# Designing a minibinder for a BetI-type repressor domain

This site poses a problem of mixed chemistry: its largely helical surface sets acidic side chains among arginines, leucines and tyrosines. A binder must cover greasy patches without leaving nearby charges buried and unpaired.

The target is the BetI-type transcriptional repressor C-terminal domain-containing protein of Phycicoccus sp. Soil803: MLAGITRCIALHGLAASTLERMAEYSGFSRSHIRHYLGNRDAVIDSVWSYLLTPYEERFADLLSLGSPDEQVANLLDFLFGPEMETAPEDAAIQALINESLNDPALSAKVSDTYDRLIKAFADGLRRTGRFSSASQADRAAFSVISMALGASTLSLLPAQGVRRTAARANAAELVLLPAASGSRSAKRR

The starting binder has 91 residues: SEKELKAIIKDLKKDLKAKKKILKKAIKKGADPKLIELVEKHIKKTEKTIKDAEDSLKAGNVSDSVVQDFEFDEYQASFTLMLLAKLAKKQ

Predicted complex (target, then binder):
């Protein structure tokens, strides 16, 4: 059901994806969609949650296992790993983010999802002791998540997926490498 | 199609077997209890997906939309297996 509705949105755009079109693409009646998912806004919420729940669960799982440094390193491996080049949720998520630019309700949900992901990552970054403030950790988390999203998008293009290794290396420099010896010894005073 | 759903179920069962092998090795090595819990969680999720797919096959629910939903679940399970294998190797 939800995969077919996602395809409808990808082919027609969000504004043109009525319950009638969603029913056509899902192989279910409008009555079935309304019974299980609700109105059009509830259906779109369900599609977004369907695509993002595995992603948010992986964030939470990875940020709970090992030392703070290991948690961050494992999350970078997830975000920039070669397996993410073909992740079906990444391609569909990017299509919905693009469509959300013209849909305020979906844009709010997308924004709320990324707020949660950025906050979770920033809290993990703070636990490493490398960041002197919540603001500094928040900016670093946003930068890394933006790099991961950009690398994932470009990986859909021919011959670009190999660059994810360089993106991971730069993300690790931003959040895992110790400050320069003098800088680390000086501490954020 | 029925053929496609049967292939998905077969691949999910291979995935489940690999996850159970990771669990067995992790327990034997005395790995981090949180890793063991994480592997157990994902074994249960894969078992549920297999059951739901088998129930769908038995009921004749093998439309393209149903197959696509289980293909998504299969991919998620496969991705999770790769992730668990990497985490277990670091133990």
């Amino acid at each position: 059901m939800l995969a077919g509705i996602t395809r409808c949105i990808a082919l027609h755009g969000l504004a043109a994806s009525t319950l009638e079109r969603m029913a056509e693409y899902s192989g279910f009646s409008r009555s079935h969609i309304r019974h299980y998912l609700g109105n059009r806004d509830a259906v779109i919420d369900s599609v977004w949650s369907y695509l993002l729940t595995p992603y948010e669960e992986r964030f939470a799982d990875l940020l709970s296992l090992g030392s703070p440094d290991e948690q961050v390193a494992n999350l970078l491996d997830f975000l920039f790993g070669p397996e993410m080049e073909t992740a079906p949720e990444d391609a569909a998520i990017q299509a919905l983010i693009n469509e959300s630019l013209n849909d305020p309700a979906l844009s709010a949900k997308v924004s709320d999802t990324y707020d949660r992901l950025i906050k979770a990552f920033a809290d993990g970054l703070r636990r490493t002791g490398r960041f002197s403030s919540a603001s500094q950790a928040d900016r670093a988390a946003f930068s890394v998540i933006s790099m991961a999203l950009g690398a994932s998008t470009l990986s859909l293009l021919p011959a670009q997926g190999v660059r994810r290794t360089a993106a991971r290396a730069n993300a690790a420099e931003l959040v895992l490498l110790p400050a320069a010896s003098g800088s680390r010894s000086a501490k954020r005073r | 199609s029925e053929k496609e759903l049967k292939a998905i179920i077969k691949d999910l069962k291979k995935d489940l077997k690999a996850k159970k092998k990771i669990l067995k090795k992790a327990i034997k090595k005395g790995a981090d209890p949180k890793l063991i819990e994480l592997v157990e969680k994902h074994i249960k999720k894969t078992e549920k997906t297999i059951k739901d797919a088998e129930d769908s096959l038995k009921a004749g629910n093998v439309s393209d939309s149903v197959v696509q939903d289980f293909e998504f679940d299969e991919y998620q399970a496969s991705f999770t297996l790769m992730l668990l294998a990497k985490l277990a190797k670091k133990q």

All structures and binding effects here are computed, not measured, and may be mistaken. Each step mutates the parent, meaning the best binder so far.

## Step 1: T to D at position 49

Q: Evaluate the effect of this mutation on affinity for the target.

A: Predicted affinity decreases. The mutation adds a negative charge to the binder's second helix, but neither version docks convincingly, so contacts cannot explain the loss. The starting design remains the parent.

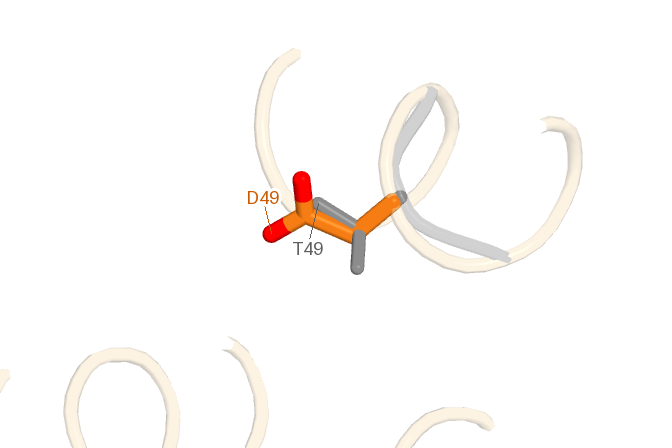
T to D at position 49, with the old binder overlaid on the new pose, the old side chain gray and the new orange; target residues, blue in these close-ups, are too distant to appear. In every panel, a dashed line is a polar contact in that particular model; the discussion ignores those that don't recur across predictions.

## Step 2: H to Y at position 42, S to R at position 78

Q: What is the expected binding outcome of this pair?

A: Probably improved binding. A credible pose emerges, in which Y42 on the second helix hydrogen-bonds to target D61, a natural partner for a hydroxyl. R78, on the third helix, makes no lasting contact. Tyrosine is the more visible contributor, but neither mutation is tested alone. Both are kept.

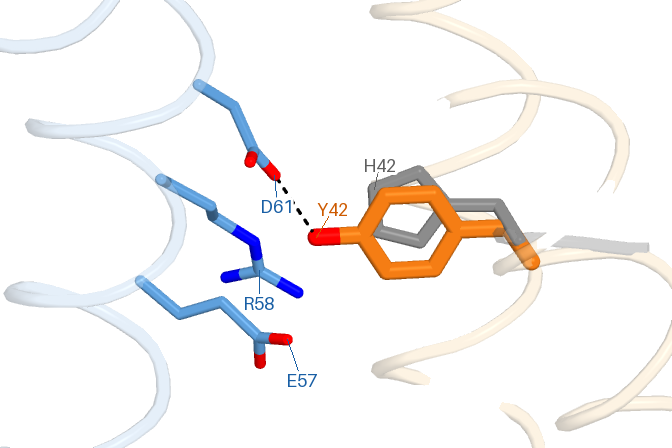
H to Y at position 42, with target E57, R58 and D61.

## Step 3: D to W at position 69

Q: Might you tell me whether this change makes a weaker binder?

A: Yes, it is predicted to be weaker, and the parent stays. D69, on the third helix, hydrogen-bonds to the backbone of target M1. With tryptophan the pose becomes uncertain, perhaps because a bulky ring cannot replace a small hydrogen-bond acceptor.

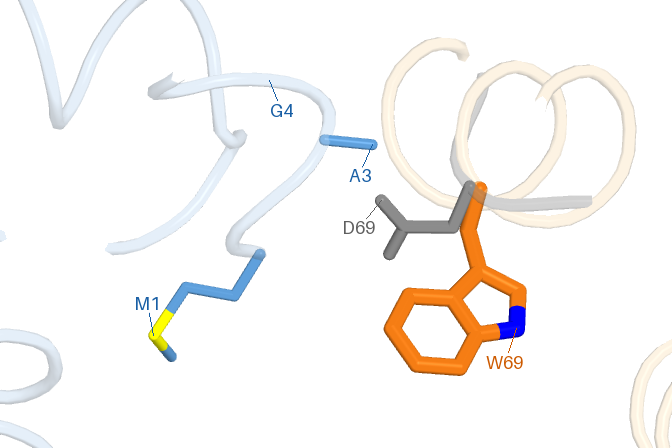
D to W at position 69, overlaid on the parent's pose, with target M1, A3 and G4.

## Step 4: K to I at position 45, F to M at position 72

Q: Evaluate the effect of these mutations on affinity.

A: Predicted affinity decreases sharply, and both are dropped. In the parent, K45 on the second helix forms a salt bridge with target E57, while F72 on the third rests against target Y50 and E89. The variant has no reliable pose. Losing the charge, the flat ring or both could be responsible.

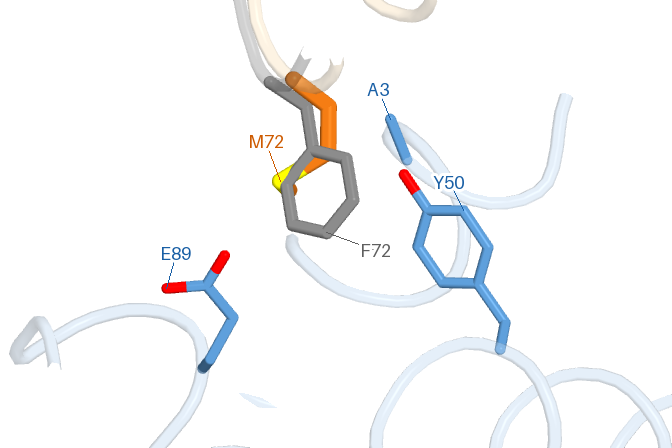
F to M at position 72, with target A3, Y50 and E89.

## Step 5: F to D at position 79, L to T at position 87

Q: What binding outcome is expected from this pair?

A: Probably greatly diminished binding, so neither is kept. Along the third helix, F79 lies against target R58, F78 and E83, and L87 against target L62 and L65. The variant no longer docks convincingly. Aspartate may be repelled by E83, and threonine may cover the leucines poorly, but the effects cannot be separated.

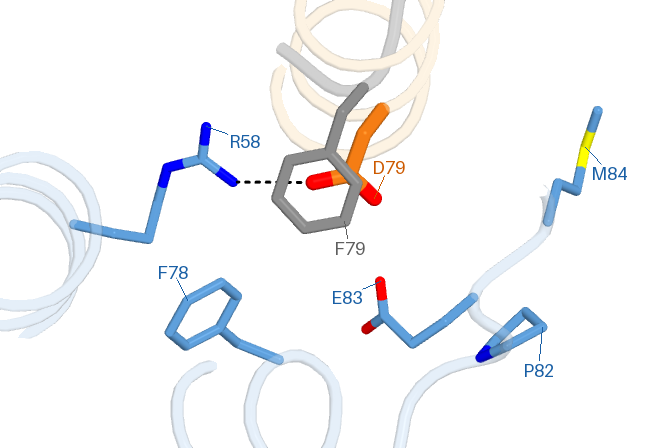
F to D at position 79, with target R58, F78 and E83.

## Step 6: F to Y at position 72

Q: I was wondering whether this change weakens the binder.

A: Not weaker; the prediction is stronger, in fact. Y72 retains the packing against target Y50 and E89 and adds a hydrogen bond to the Y50 backbone. Binder Y75 also gains contact with target A87 and P88. The hydroxyl plausibly anchors a ring that already fits. This becomes the parent.

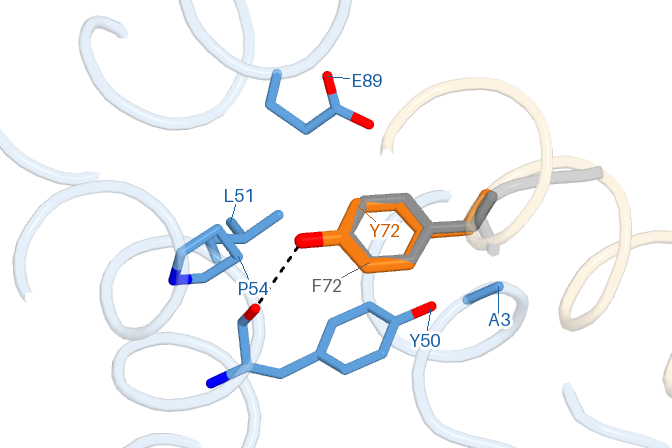
F to Y at position 72, with target Y50, L51 and E89.

## Step 7: Y to V at position 75, Q to E at position 76

Q: Evaluate how these mutations affect affinity.

A: Predicted affinity falls steeply, and the parent stays. On the third helix, Y75 covers target A87 and P88, while Q76 touches target P54 and hydrogen-bonds to R58. The variant lacks a dependable pose. Valine may be too short, and glutamate, though able to pair with arginine, adds negative charge to an acidic neighborhood. Either could be the cause.

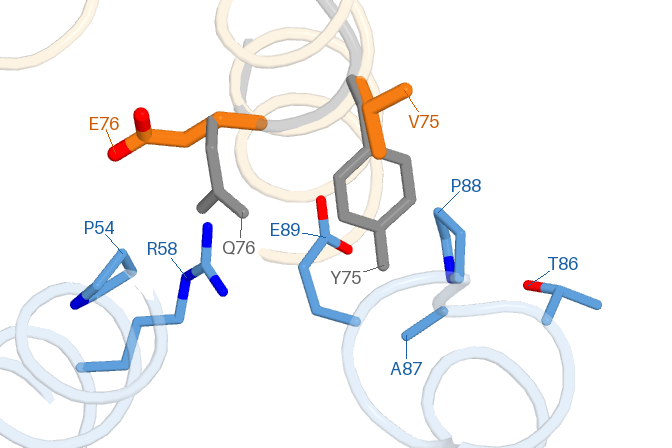
Y to V at position 75 and Q to E at position 76, overlaid on the parent's pose, with target P54, R58, A87 and P88.

## Step 8: Y to H at position 75, F to K at position 79

Q: What is the expected binding outcome of this pair?

A: Probably improved binding, and both carry forward. H75 preserves contact with target A87 and P88 and adds a hydrogen bond to E89. K79 trades phenylalanine's packing for a salt bridge with target D90 and a hydrogen bond to Y55. Together, the new polar contacts appear to outweigh placing lysine near the target's positively charged R58.

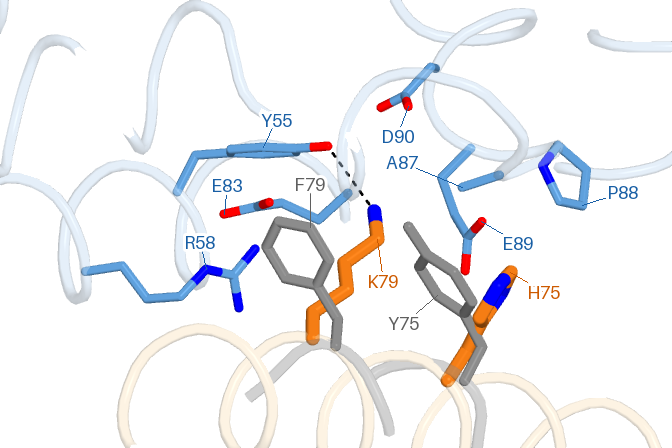
Y to H at position 75 and F to K at position 79, with target Y55, R58, E89 and D90.

## Step 9: K to Q at position 86

Q: Could you tell me whether this makes the binder weaker?

A: Not weaker, just about equivalent in the prediction. K86, late in the third helix, forms a salt bridge with target E83, whereas glutamine only grazes target D77 and P82. Binder H75 gains packing on target E89. The bridge seems dispensable, as solvent-exposed ones often are. The parent keeps lysine.

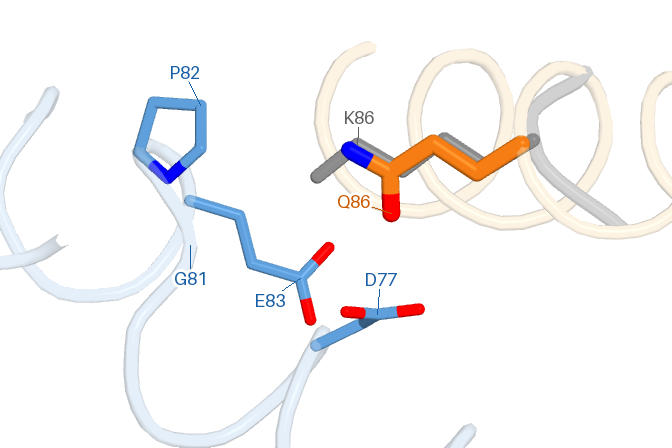
K to Q at position 86, with target D77, P82 and E83.

## Step 10: L to M at position 83

Q: Evaluate the effect of this mutation on affinity.

A: Predicted affinity increases, and M83 is kept. At this third-helix position, both side chains nestle against target R58 and L62. Binder H75 gains packing on target E89, but that also happens in step 9 without benefit. The contacts leave the gain unexplained, though flexible methionine may fit more snugly.

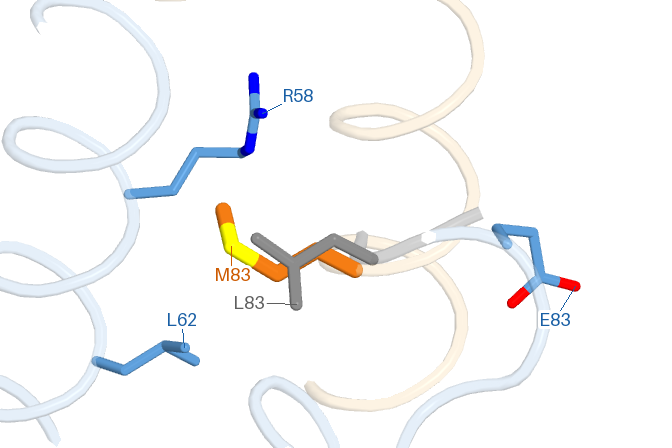
L to M at position 83, with target R58, L62 and E83.

## Step 11: M to Q at position 83

Q: What binding outcome is expected here?

A: Probably much diminished binding, so methionine stays. Glutamine still touches target R58 and L62 and even reaches F78, but likely pays for burying a polar amide in greasy surroundings. Target R58 also loses its contacts with binder Q76 and K79, bonding to binder T80 instead.

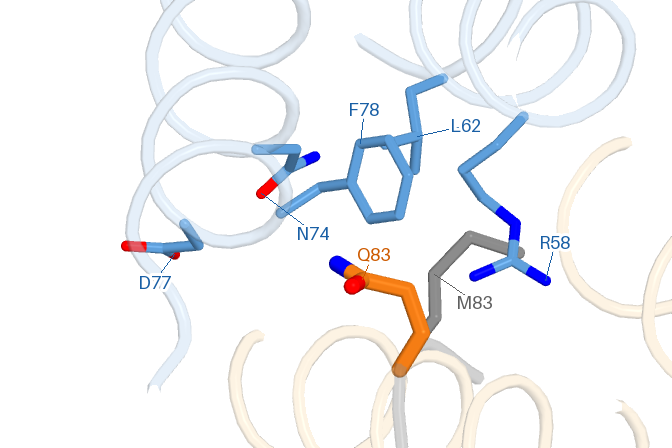
M to Q at position 83, with target R58, L62 and F78.

## Step 12: H to Y at position 75

Q: Might you tell me whether this change weakens binding?

A: The model finds it roughly equivalent, and H75 stays. Histidine touches and hydrogen-bonds to target E89; tyrosine instead lies against A87 and D90 and bonds to D90. Binder K79 leaves target R58 and bonds to Y55 and the E83 and E85 backbones. Either polar ring seems to serve, hinting that lysine drives the gain in step 8.

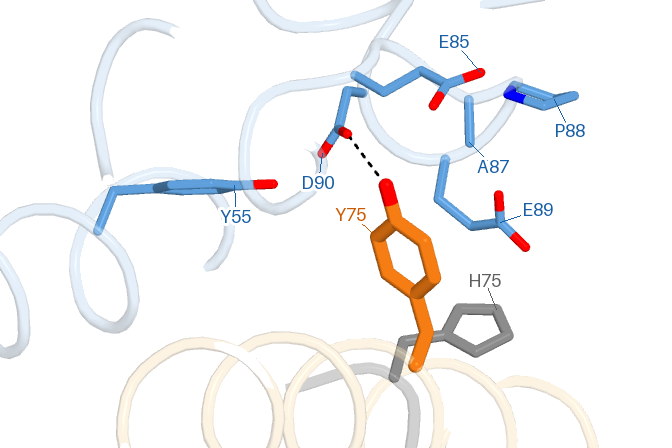
H to Y at position 75, with target A87, E89 and D90.

## Step 13: H to Y at position 75, Q to N at position 76

Q: Evaluate the effect of this pair on affinity.

A: Predicted affinity decreases, and the parent stays. Y75 again contacts target A87 and D90. N76 keeps glutamine's contacts with target P54 and R58 but loses its hydrogen bond to E89, and binder Y72 loses its bond to the target Y50 backbone. Since Y75 alone is neutral, the shorter asparagine is the likely cause.

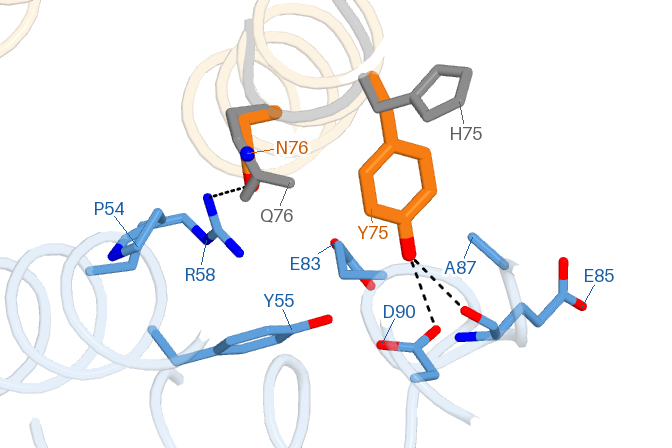
H to Y at position 75 and Q to N at position 76, with target P54, R58, A87 and D90.

## Step 14: Y to F at position 42, Y to Q at position 72

Q: What is the expected binding outcome of these mutations?

A: Probably far poorer binding, and neither is kept. F42 gives up tyrosine's packing on target E57 and D61 and its bond to D61, merely brushing R58. Q72 bonds to target E89 but loses hold of Y50 and L51. Binder S65 and D69 also lose their bonds to the target backbone, though D69 gains a salt bridge with R7. The interface seems to shift, and either mutation could drive that.

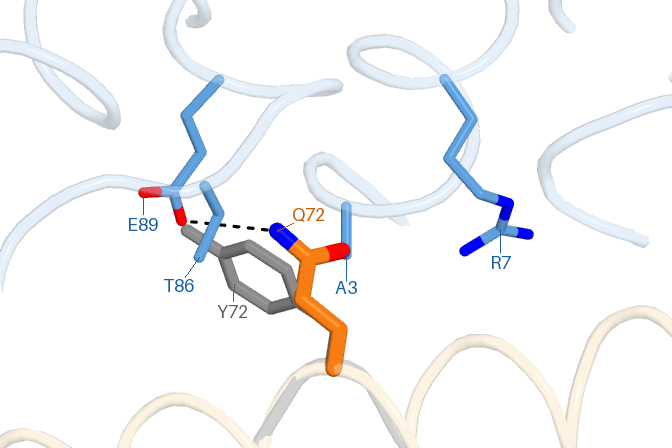
Y to Q at position 72, with the old binder overlaid on the new pose, near target A3, R7 and E89.

## Step 15: K to N at position 41, L to G at position 87

Q: I was wondering whether this pair makes a weaker binder.

A: Yes, a much weaker one by prediction, so the parent stays. K41, on the second helix, forms salt bridges with target E57 and D61, and L87 packs against target L62, L65 and N74. Neither replacement holds a stable contact. Lost charge pairing and lost hydrophobic cover may both matter, and glycine can also loosen a helix.

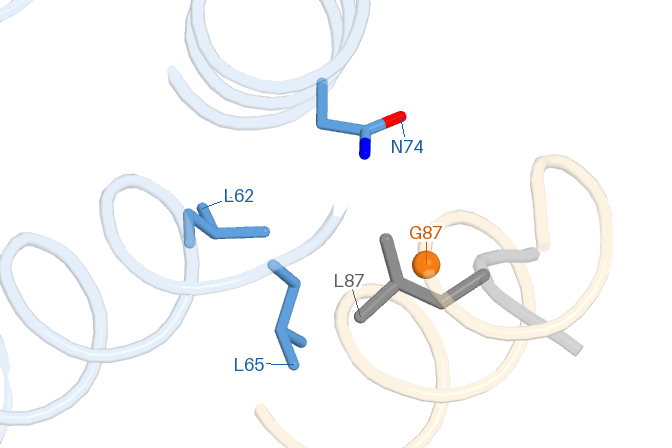
L to G at position 87, with target L62, L65 and N74.

## The resulting design

The best design comes from step 10: SEKELKAIIKDLKKDLKAKKKILKKAIKKGADPKLIELVEKYIKKTEKTIKDAEDSLKAGNVSDSVVQDFEYDEHQARKTLMMLAKLAKKQ

It carries Y42, Y72, H75, R78, K79 and M83, docks with confidence, and is predicted to bind far better than the start.

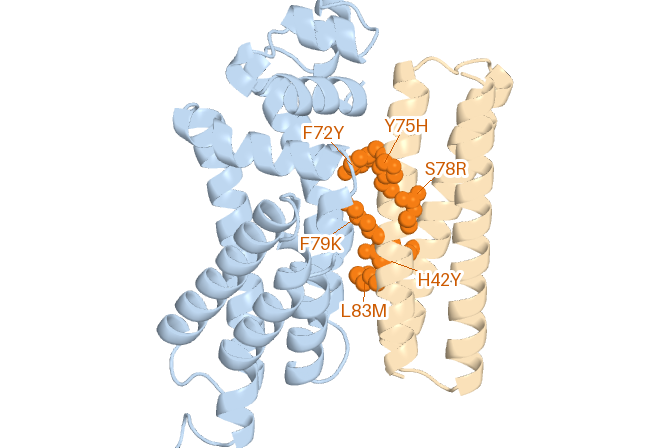
The final complex, with the target pale blue, the binder pale orange and side chains that differ from the start as orange spheres.

## What this target wants

The predictions favor an interface carried by the binder's second and third helices. On the second, K41, Y42 and K45 offer positive charges and a hydroxyl to target E57 and D61, although their separate contributions are untested.

On the third, they favor aspartate at 69 for the target's N-terminal backbone, tyrosine at 72 against target Y50, histidine or tyrosine at 75, glutamine at 76 to span target R58 and E89, and lysine at 79 for target D90. Target L62 and L65 appear to want hydrophobic cover from M83 and L87. Position 86 tolerates losing its charge.

The predictions argue against tryptophan at 69, asparagine at 76, glutamine at 83 and, for unclear reasons, aspartate at 49. On evidence from paired mutations only, they also discourage removing the rings at 72 and 75, shrinking L87, or placing acids at 76 and 79.